# Side-chain chemistry in a minibinder against BioD

A surface crowded with charges poses an awkward problem: a binder has to displace water from polar groups and offer them something comparable in return. This site on an actinomycete ATP-dependent dethiobiotin synthetase, BioD, mixed acidic and basic side chains with scattered nonpolar ones across loops, strands and helices. All structures and mutation effects described here were inferred computationally, not measured.

Target sequence: MSRVIVVTGTDTGVGKTIATAALAVRATDRGTVTVVKPTQTGVGDTTASRDTGPPPEAWSPAEPSDADEIHRLSGCAVREFTRLPDPLAPDSAARLRDVRIPTVGEHAERVRTITADTVLVEGAGGLLVRLDTEGGTILDLAVELGAEVYVVCRAGLGTLNHTELTVGALRGRGIEPAGLIIGAWPATPGLAETCNRADLPRVTGVRMDSVIPSGAGMLDGNAFQRAARSWALHDERQANRSVLPAVR

Starting minibinder, 89 residues: MLFNEFAKQAFREAFRLAEEKFGSKGLKKLDYDREIEEYKDKKGIPKRRMYVSVILKNAKGNTAKLEVERIKSKDGVKRKVKMTFKRKR

Computed backbone of the complex, before any changes:
């Protein structure tokens, strides 16, 4: 059975895509990796297909999707199941155009067909973003898959509140988050960022897994892959614990 | 070829073939899947595989499914295309 990891975040724009790519690189230490972006919104011409049928460009991204970026940075296999042109949550984007999109159950079924040793699933927006028109969320998908969940958060103002709310929602469904990730750490952190980084594990009870420098997405793939492991804060295999035996 | 350009070409081909077969009235994407991976084959030769599946449906319920697979290596490019048409009636 594949190890399944869901990467969610406290909000849009917290660095989920970069964090997913970094985790994917680290997962290659344990075998094959496939990354899934179930639904990509905000790609293509929003005016297409209303009166005359879609021009070919309406179904093409105006810019690289999250899947394209993850593949470029990590080198890992990537799948993408649904594309919607409007820059809205999947539920809203589908309703706007009166189109059917896969349910959370159907997404879970597709993920289960993937034969990689580790499958990472990048969420859209925050934890409770609706991935289908029947009320299914990223949280429901994580429950359905029995996934390990990482929460990507920002370093700046508001992060303690948003992260605690997200962790609470996960715990309310019986999921203990596998770790927190700061998705974009500033080169010159201020007082708030420095304090928040220390406070996030304290207020949530969830360990800080990694801190990713702002601008990591500008690296080419080889540089990204070499650097990604260095952003992890925990490496039980490197700890010198001469008094305690190594744990498995 | 970039993964995004491959997907764009596949979408263009799917729409063109569906229009040719059924006409374009009410033509909408019904389903989509794409995949990219890089791997080494049994002989250690690096390969890059790209795959796209697109299902289109028109106002009458007719469907067209296009699947395109492209595998590139130092030995060249292998490309497979499969197109399936299904009329509602």
């Amino acid at each position: 059975m594949s190890r399944v990891i869901v990467v969610t975040g406290t909000d849009t724009g917290v660095g989920k895509t970069i964090a997913t790519a970094a985790l994917a690189v680290r997962a290659t230490d344990r075998g094959t990796v496939t990354v899934v972006k179930p639904t990509q919104t905000g790609v293509g011409d929003t005016t297409a297909s209303r009166d005359t049928g879609p021009p070919p460009e309406a179904w093409s991204p105006a810019e690289p999707s999250d899947a394209d970026e993850i593949h470029r940075l990590s080198g890992c296999a990537v799948r993408e199941f649904t594309r919607l042109p409007d820059p809205l949550a999947p539920d809203s984007a589908a309703r706007l155009r009166d189109v059917r999109i896969p349910t959370v159950g159907e997404h879970a079924e597709r993920v289960r067909t993937i034969t990689a040793d580790t499958v990472l699933v990048e969420g859209a927006g925050g934890l409770l973003v609706r991935l289908d028109t029947e009320g299914g969320t990223i949280l429901d998908l994580a429950v359905e898959l029995g996934a390990e969940v990482y929460v990507v958060c920002r370093a700046g103002l508001g992060t303690l509140n948003h992260t605690e709310l997200t962790v609470g929602a996960l715990r309310g469904r019986g999921i203990e988050p596998a770790g927190l990730i700061i998705g974009a750490w500033p080169a010159t952190p201020g007082l708030a960022e420095t304090c928040n980084r220390a406070d996030l594990p304290r207020v949530t009870g969830v360990r800080m897994d990694s801190v990713i420098p702002s601008g990591a997405g500008m690296l080419d793939g080889n540089a990204f892959q070499r650097a990604a492991r260095s952003w992890a804060l925990h490496d039980e295999r490197q700890a010198n614990r001469s008094v305690l035996p190594a744990v498995r | 070829m970039l993964f995004n350009e491959f997907a764009k070409q596949a979408f263009r081909e799917a729409f063109r073939l569906a229009e040719e077969k059924f006409g374009s009235k009410g033509l909408k994407k019904l389903d989509y899947d794409r995949e990219i991976e890089e791997y080494k084959d049994k002989k250690g030769i690096p390969k890059r595989r790209m795959y796209v599946s697109v299902i289109l449906k028109n106002a009458k319920g007719n469907t067209a499914k296009l699947e395109v697979e492209r595998i590139k290596s130092k030995d060249g490019v292998k490309r497979k295309v499969k197109m399936t048409f299904k009329r509602k009636r």

Each mutation was made in the working design, meaning the best binder up to that point.

## Round 1: Glu38Asp

Glu38Asp, in the binder's first strand, was predicted to stabilize the complex greatly and was kept. The starting binder could not be placed reliably on BioD, whereas Asp38 formed a hydrogen bond with target His71. Aspartate carries the same charge on a side chain one methylene shorter, which may have held the carboxylate at a better distance from the imidazole. Without a trustworthy earlier pose, that explanation remained tentative.

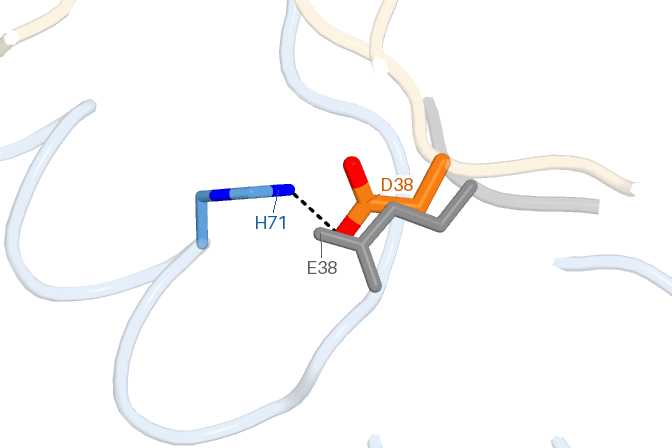
Glu38Asp beside target His71, with the old side chain in gray, the new one in orange and the target in blue. In every panel, a dashed line is a polar contact in that particular model; some don't hold up in repeat predictions, and the text doesn't count them.

## Round 2: Lys28Arg

A large predicted destabilization followed Lys28Arg, in the same strand, so lysine stayed. Lys28 had made both a salt bridge and a hydrogen bond to the backbone at target Asp98. Arginine gave these up and only grazed target Arg50, suggesting that its broad guanidinium fitted poorly where a compact ammonium had sat. Binder Leu2 and Phe3 also lost contacts, and gains by binder Asn4 and Lys8 apparently did not compensate.

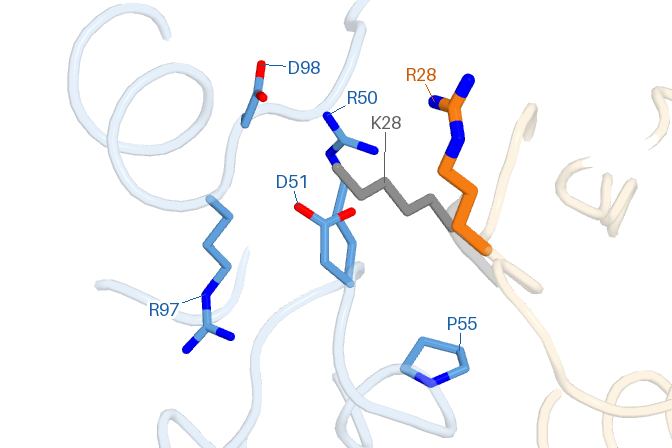
Lys28Arg with target Arg50, Arg97 and Asp98.

## Round 3: Phe11Glu

Phe11Glu, in the binder's first helix, was predicted to stabilize the complex and joined the working design. The phenyl ring had rested against target Glu57 and Arg83. Glutamate instead formed a salt bridge with that arginine and a hydrogen bond to target Thr46. Charge pairing probably suited this polar patch better, even though binder Lys8, Phe15 and Tyr32 gave up contacts.

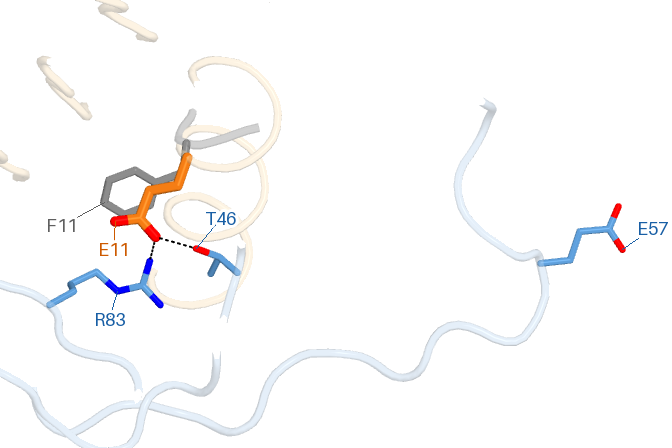
Phe11Glu among target Thr46, Glu57 and Arg83.

## Round 4: Arg34Gly

Removing a first-strand side chain with Arg34Gly gave a large predicted stabilization, and the glycine was carried forward. Arg34 had paired with target Glu80, but had also put positive charge near target Arg83. Glycine sacrificed the salt bridge and packing while preserving the main-chain hydrogen bond to Glu80. Binder Phe3 and Tyr32 now engaged that glutamate, and binder Lys28 reached target Val99. Relief of repulsion and extra room for neighbors could both have contributed.

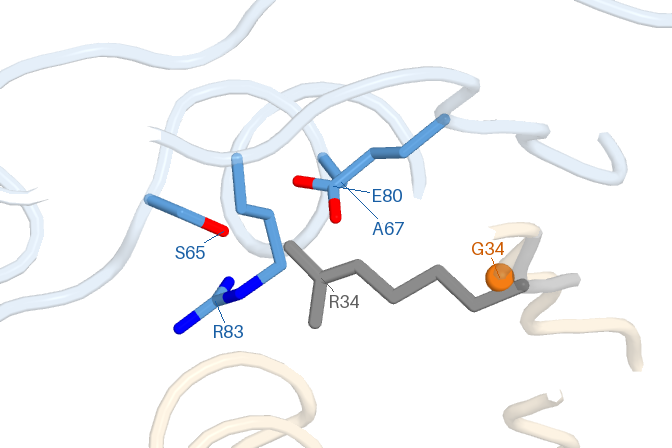
Arg34Gly with target Glu80 and Arg83.

## Round 5: Leu2His

Leu2His, in the binder's N-terminal loop, left predicted stability about the same and was not retained. Leucine had lain against target Ala62, Glu63, Pro64 and Asp68. Histidine kept the Pro64 and Asp68 packing and hydrogen-bonded to the Ala62 backbone, perhaps an even trade.

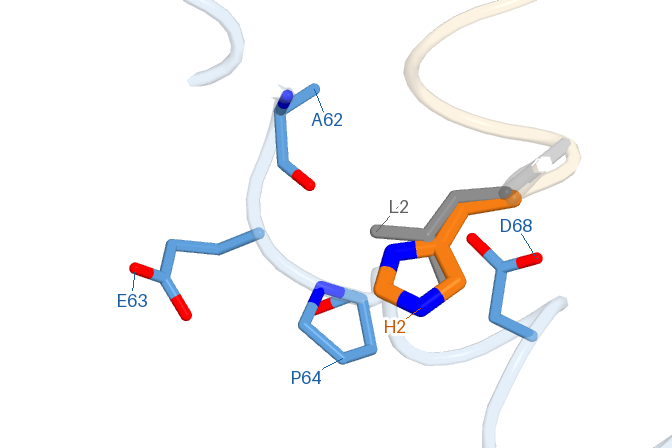
Leu2His beside target Ala62, Glu63, Pro64 and Asp68.

## Round 6: Glu19Gln

Neutralizing a first-helix charge with Glu19Gln was predicted neither to stabilize nor to destabilize the complex, so Glu19 remained. It had no persistent partner, and glutamine merely brushed target Ala48 and Ser49. The position seemed too peripheral for its charge to matter.

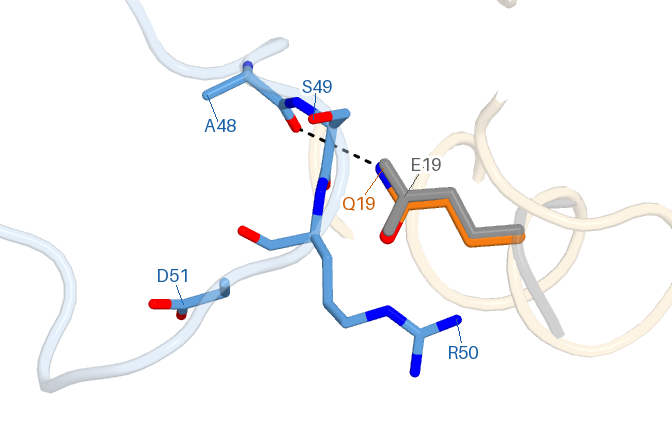
Glu19Gln with target Ala48, Ser49, Arg50 and Asp51.

## Round 7: Lys8Arg

Predicted stability hardly moved with Lys8Arg, also in the first helix, and the mutation was set aside. Lysine had touched target Val43 and hydrogen-bonded to its backbone. Arginine lay instead against target Asp45, Trp59 and Ala62, while binder Arg12 picked up packing nearby. One set of loop contacts apparently substituted for another.

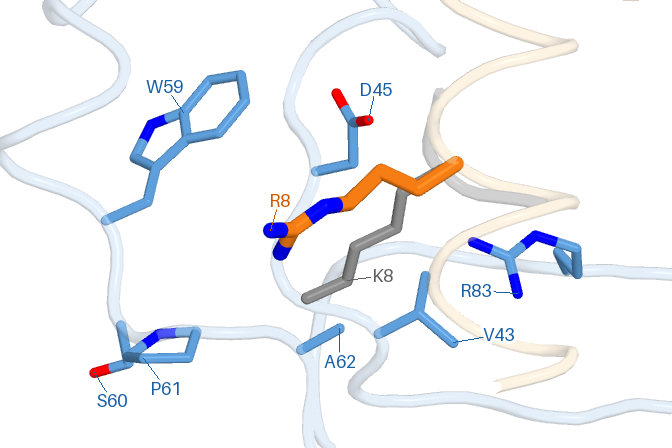
Lys8Arg among target Val43, Asp45, Trp59 and Ala62.

## Round 8: Leu27Tyr

Leu27Tyr, in a binder loop, was neutral in the prediction and was not adopted. Neither residue made lasting contact with BioD, so the added ring and hydroxyl had no evident partner.

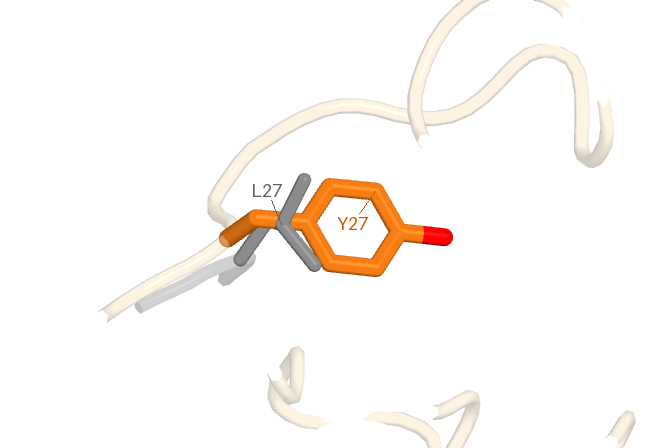
Leu27Tyr, with no target residue near enough to draw.

## Round 9: Leu2Thr

Back in the N-terminal loop, Leu2Thr made no appreciable difference to predicted stability, and leucine stayed. The smaller threonine only skimmed target Ala62 and Asp68, which suggested that leucine's broader packing contributed little.

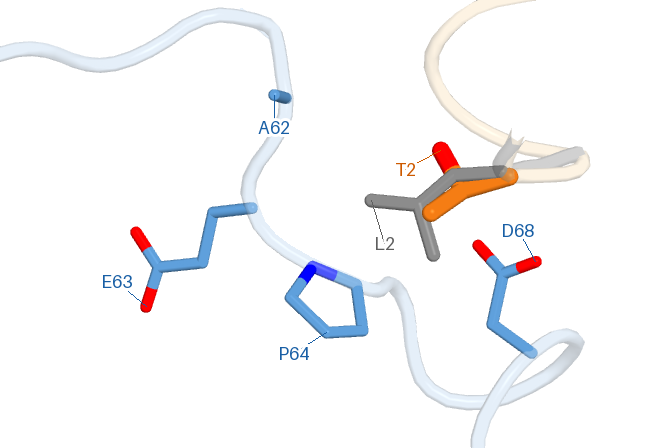
Leu2Thr with target Ala62, Glu63, Pro64 and Asp68.

## Round 10: Arg12Glu

Reversing a first-helix charge with Arg12Glu left the modelled complex about as stable as before, and the working design stood. Arginine had made glancing contact with target Asp45 and Thr46. Glutamate settled against Thr46, but binder Lys8 lost its hydrogen bond to target Val43, and binder Lys28 its packing against target Val99. These changes may have cancelled out.

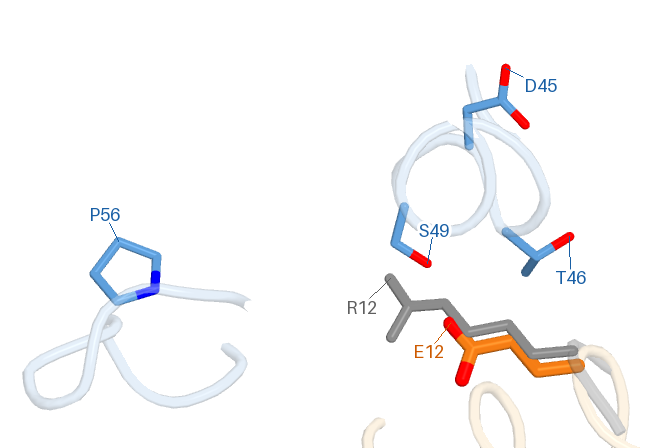
Arg12Glu near target Asp45 and Thr46.

## Round 11: Phe3Asn

Phe3Asn, at the start of the first helix, was predicted to destabilize the complex severely and was rejected. The ring had covered target Ala67 and Glu80. Asparagine kept the hydrogen bond from its backbone to target Asp68 but lost that packing, and neighboring binder residues Leu2 and Asn4 shed contacts too. The large nonpolar side chain probably seated this end of the helix in a way that a small amide could not.

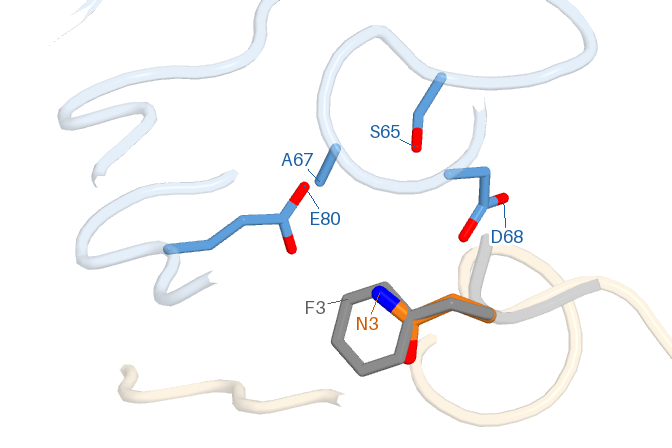
Phe3Asn among target Ser65, Ala67, Asp68 and Glu80.

## Round 12: Phe15Tyr

Further along that helix, Phe15Tyr had essentially no predicted effect and was left out. Both rings leaned on target Thr47, and the hydroxyl found no new hydrogen bond with BioD.

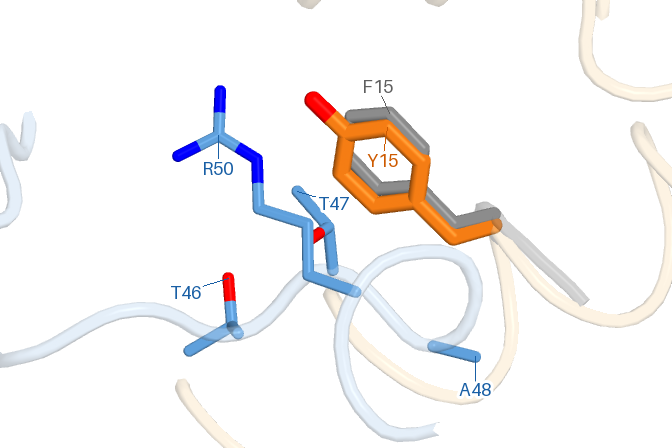
Phe15Tyr beside target Thr46, Thr47, Ala48 and Arg50.

## Round 13: Leu2Ser

With Leu2Ser, the complex was predicted to be about equally stable, so leucine was retained. Serine reduced this loop position's contacts to a light touch on target Asp68. Together with histidine and threonine, it implied that a position can look well packed without being important.

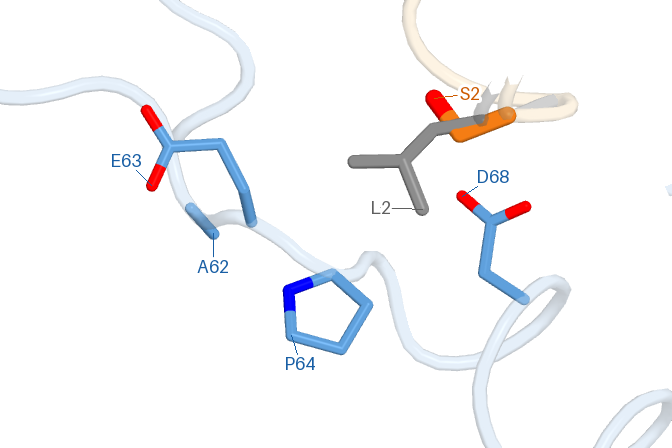
Leu2Ser near target Ala62, Glu63, Pro64 and Asp68.

## Round 14: Arg12Ser

Arg12Ser, in the first helix, brought no real change in predicted stability and was not kept. Marginal contacts with target Asp45 and Thr46 became equally marginal ones with target Thr46 and Arg50. Positive, negative and neutral residues had all fared alike here, as expected at an interface rim.

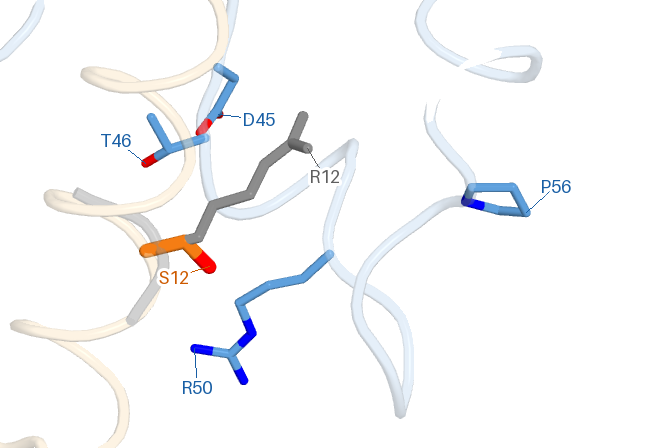
Arg12Ser with target Asp45, Thr46 and Arg50.

## Round 15: Arg48Leu

In the binder's second strand, Arg48Leu was predicted to leave stability much as it was, and arginine remained. Arg48 had lain against target His71, which leucine scarcely reached. That packing therefore seemed dispensable.

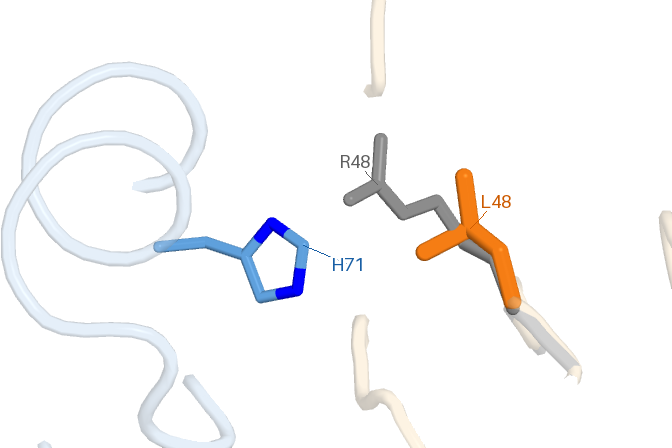
Arg48Leu beside target His71.

## Round 16: Asp33Tyr

The first-strand mutation Asp33Tyr was predicted to destabilize the complex sharply and was discarded. Aspartate had formed a salt bridge with target Arg79, whereas tyrosine found no consistent partner. The binder shifted on the target, and the backbone of binder Tyr32 lost its hydrogen bond to target Arg110. The charge pair may have held the strand in place, although the added bulk could also have displaced it.

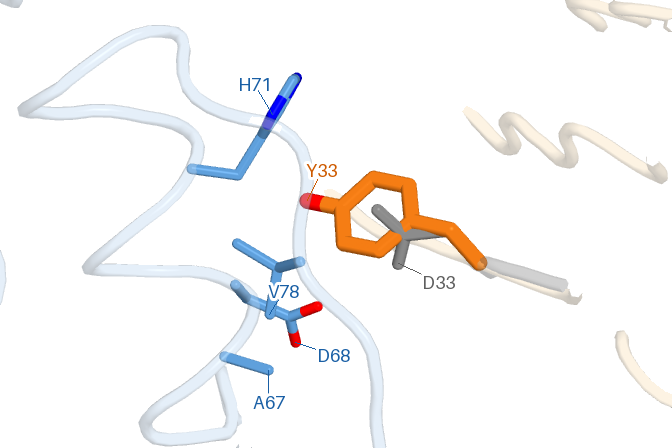
Asp33Tyr, with the old binder superposed on the new pose, alongside target Ala67, Asp68, His71 and Val78.

## The design with Glu38Asp, Phe11Glu and Arg34Gly

The best design overall emerged from round 4. Its three mutations together were predicted to stabilize the complex greatly relative to the start, and its interface was modelled with confidence.

Final sequence: MLFNEFAKQAEREAFRLAEEKFGSKGLKKLDYDGEIEDYKDKKGIPKRRMYVSVILKNAKGNTAKLEVERIKSKDGVKRKVKMTFKRKR

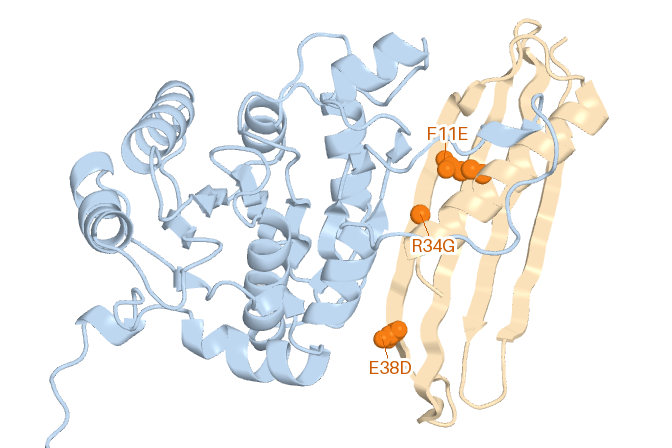
The whole final complex, with BioD in pale blue, the binder in pale orange and the side chains that differ from the start as orange spheres.

## What this target wanted from a binder

The predictions favored a binder strand paired with a target strand, through main-chain hydrogen bonds from binder Gly34 and Ile36 to target Glu80 and Val78, respectively. Binder Tyr32 spread across target residues 80 to 83, although neither it nor Ile36 was varied. Around this pairing, the preferred binder side chains were precisely placed charges: Lys28 for target Asp98, Asp33 for target Arg79 and the short Asp38 for target His71. On the binder helix, the predictions favored aromatic Phe3 over target Ala67 and Glu80, and acidic Glu11 beside target Arg83.

Binder positions 2, 8, 12, 15, 19, 27 and 48 tolerated the substitutions tried. Elsewhere on the binder, the predictions argued against arginine at 34, near target Arg83, against a small amide at 3, and against trading the acid at 33 for a bulky ring. They also warned against treating residues of equal charge as interchangeable, since lysine far outperformed arginine at 28, as aspartate did glutamate at 38.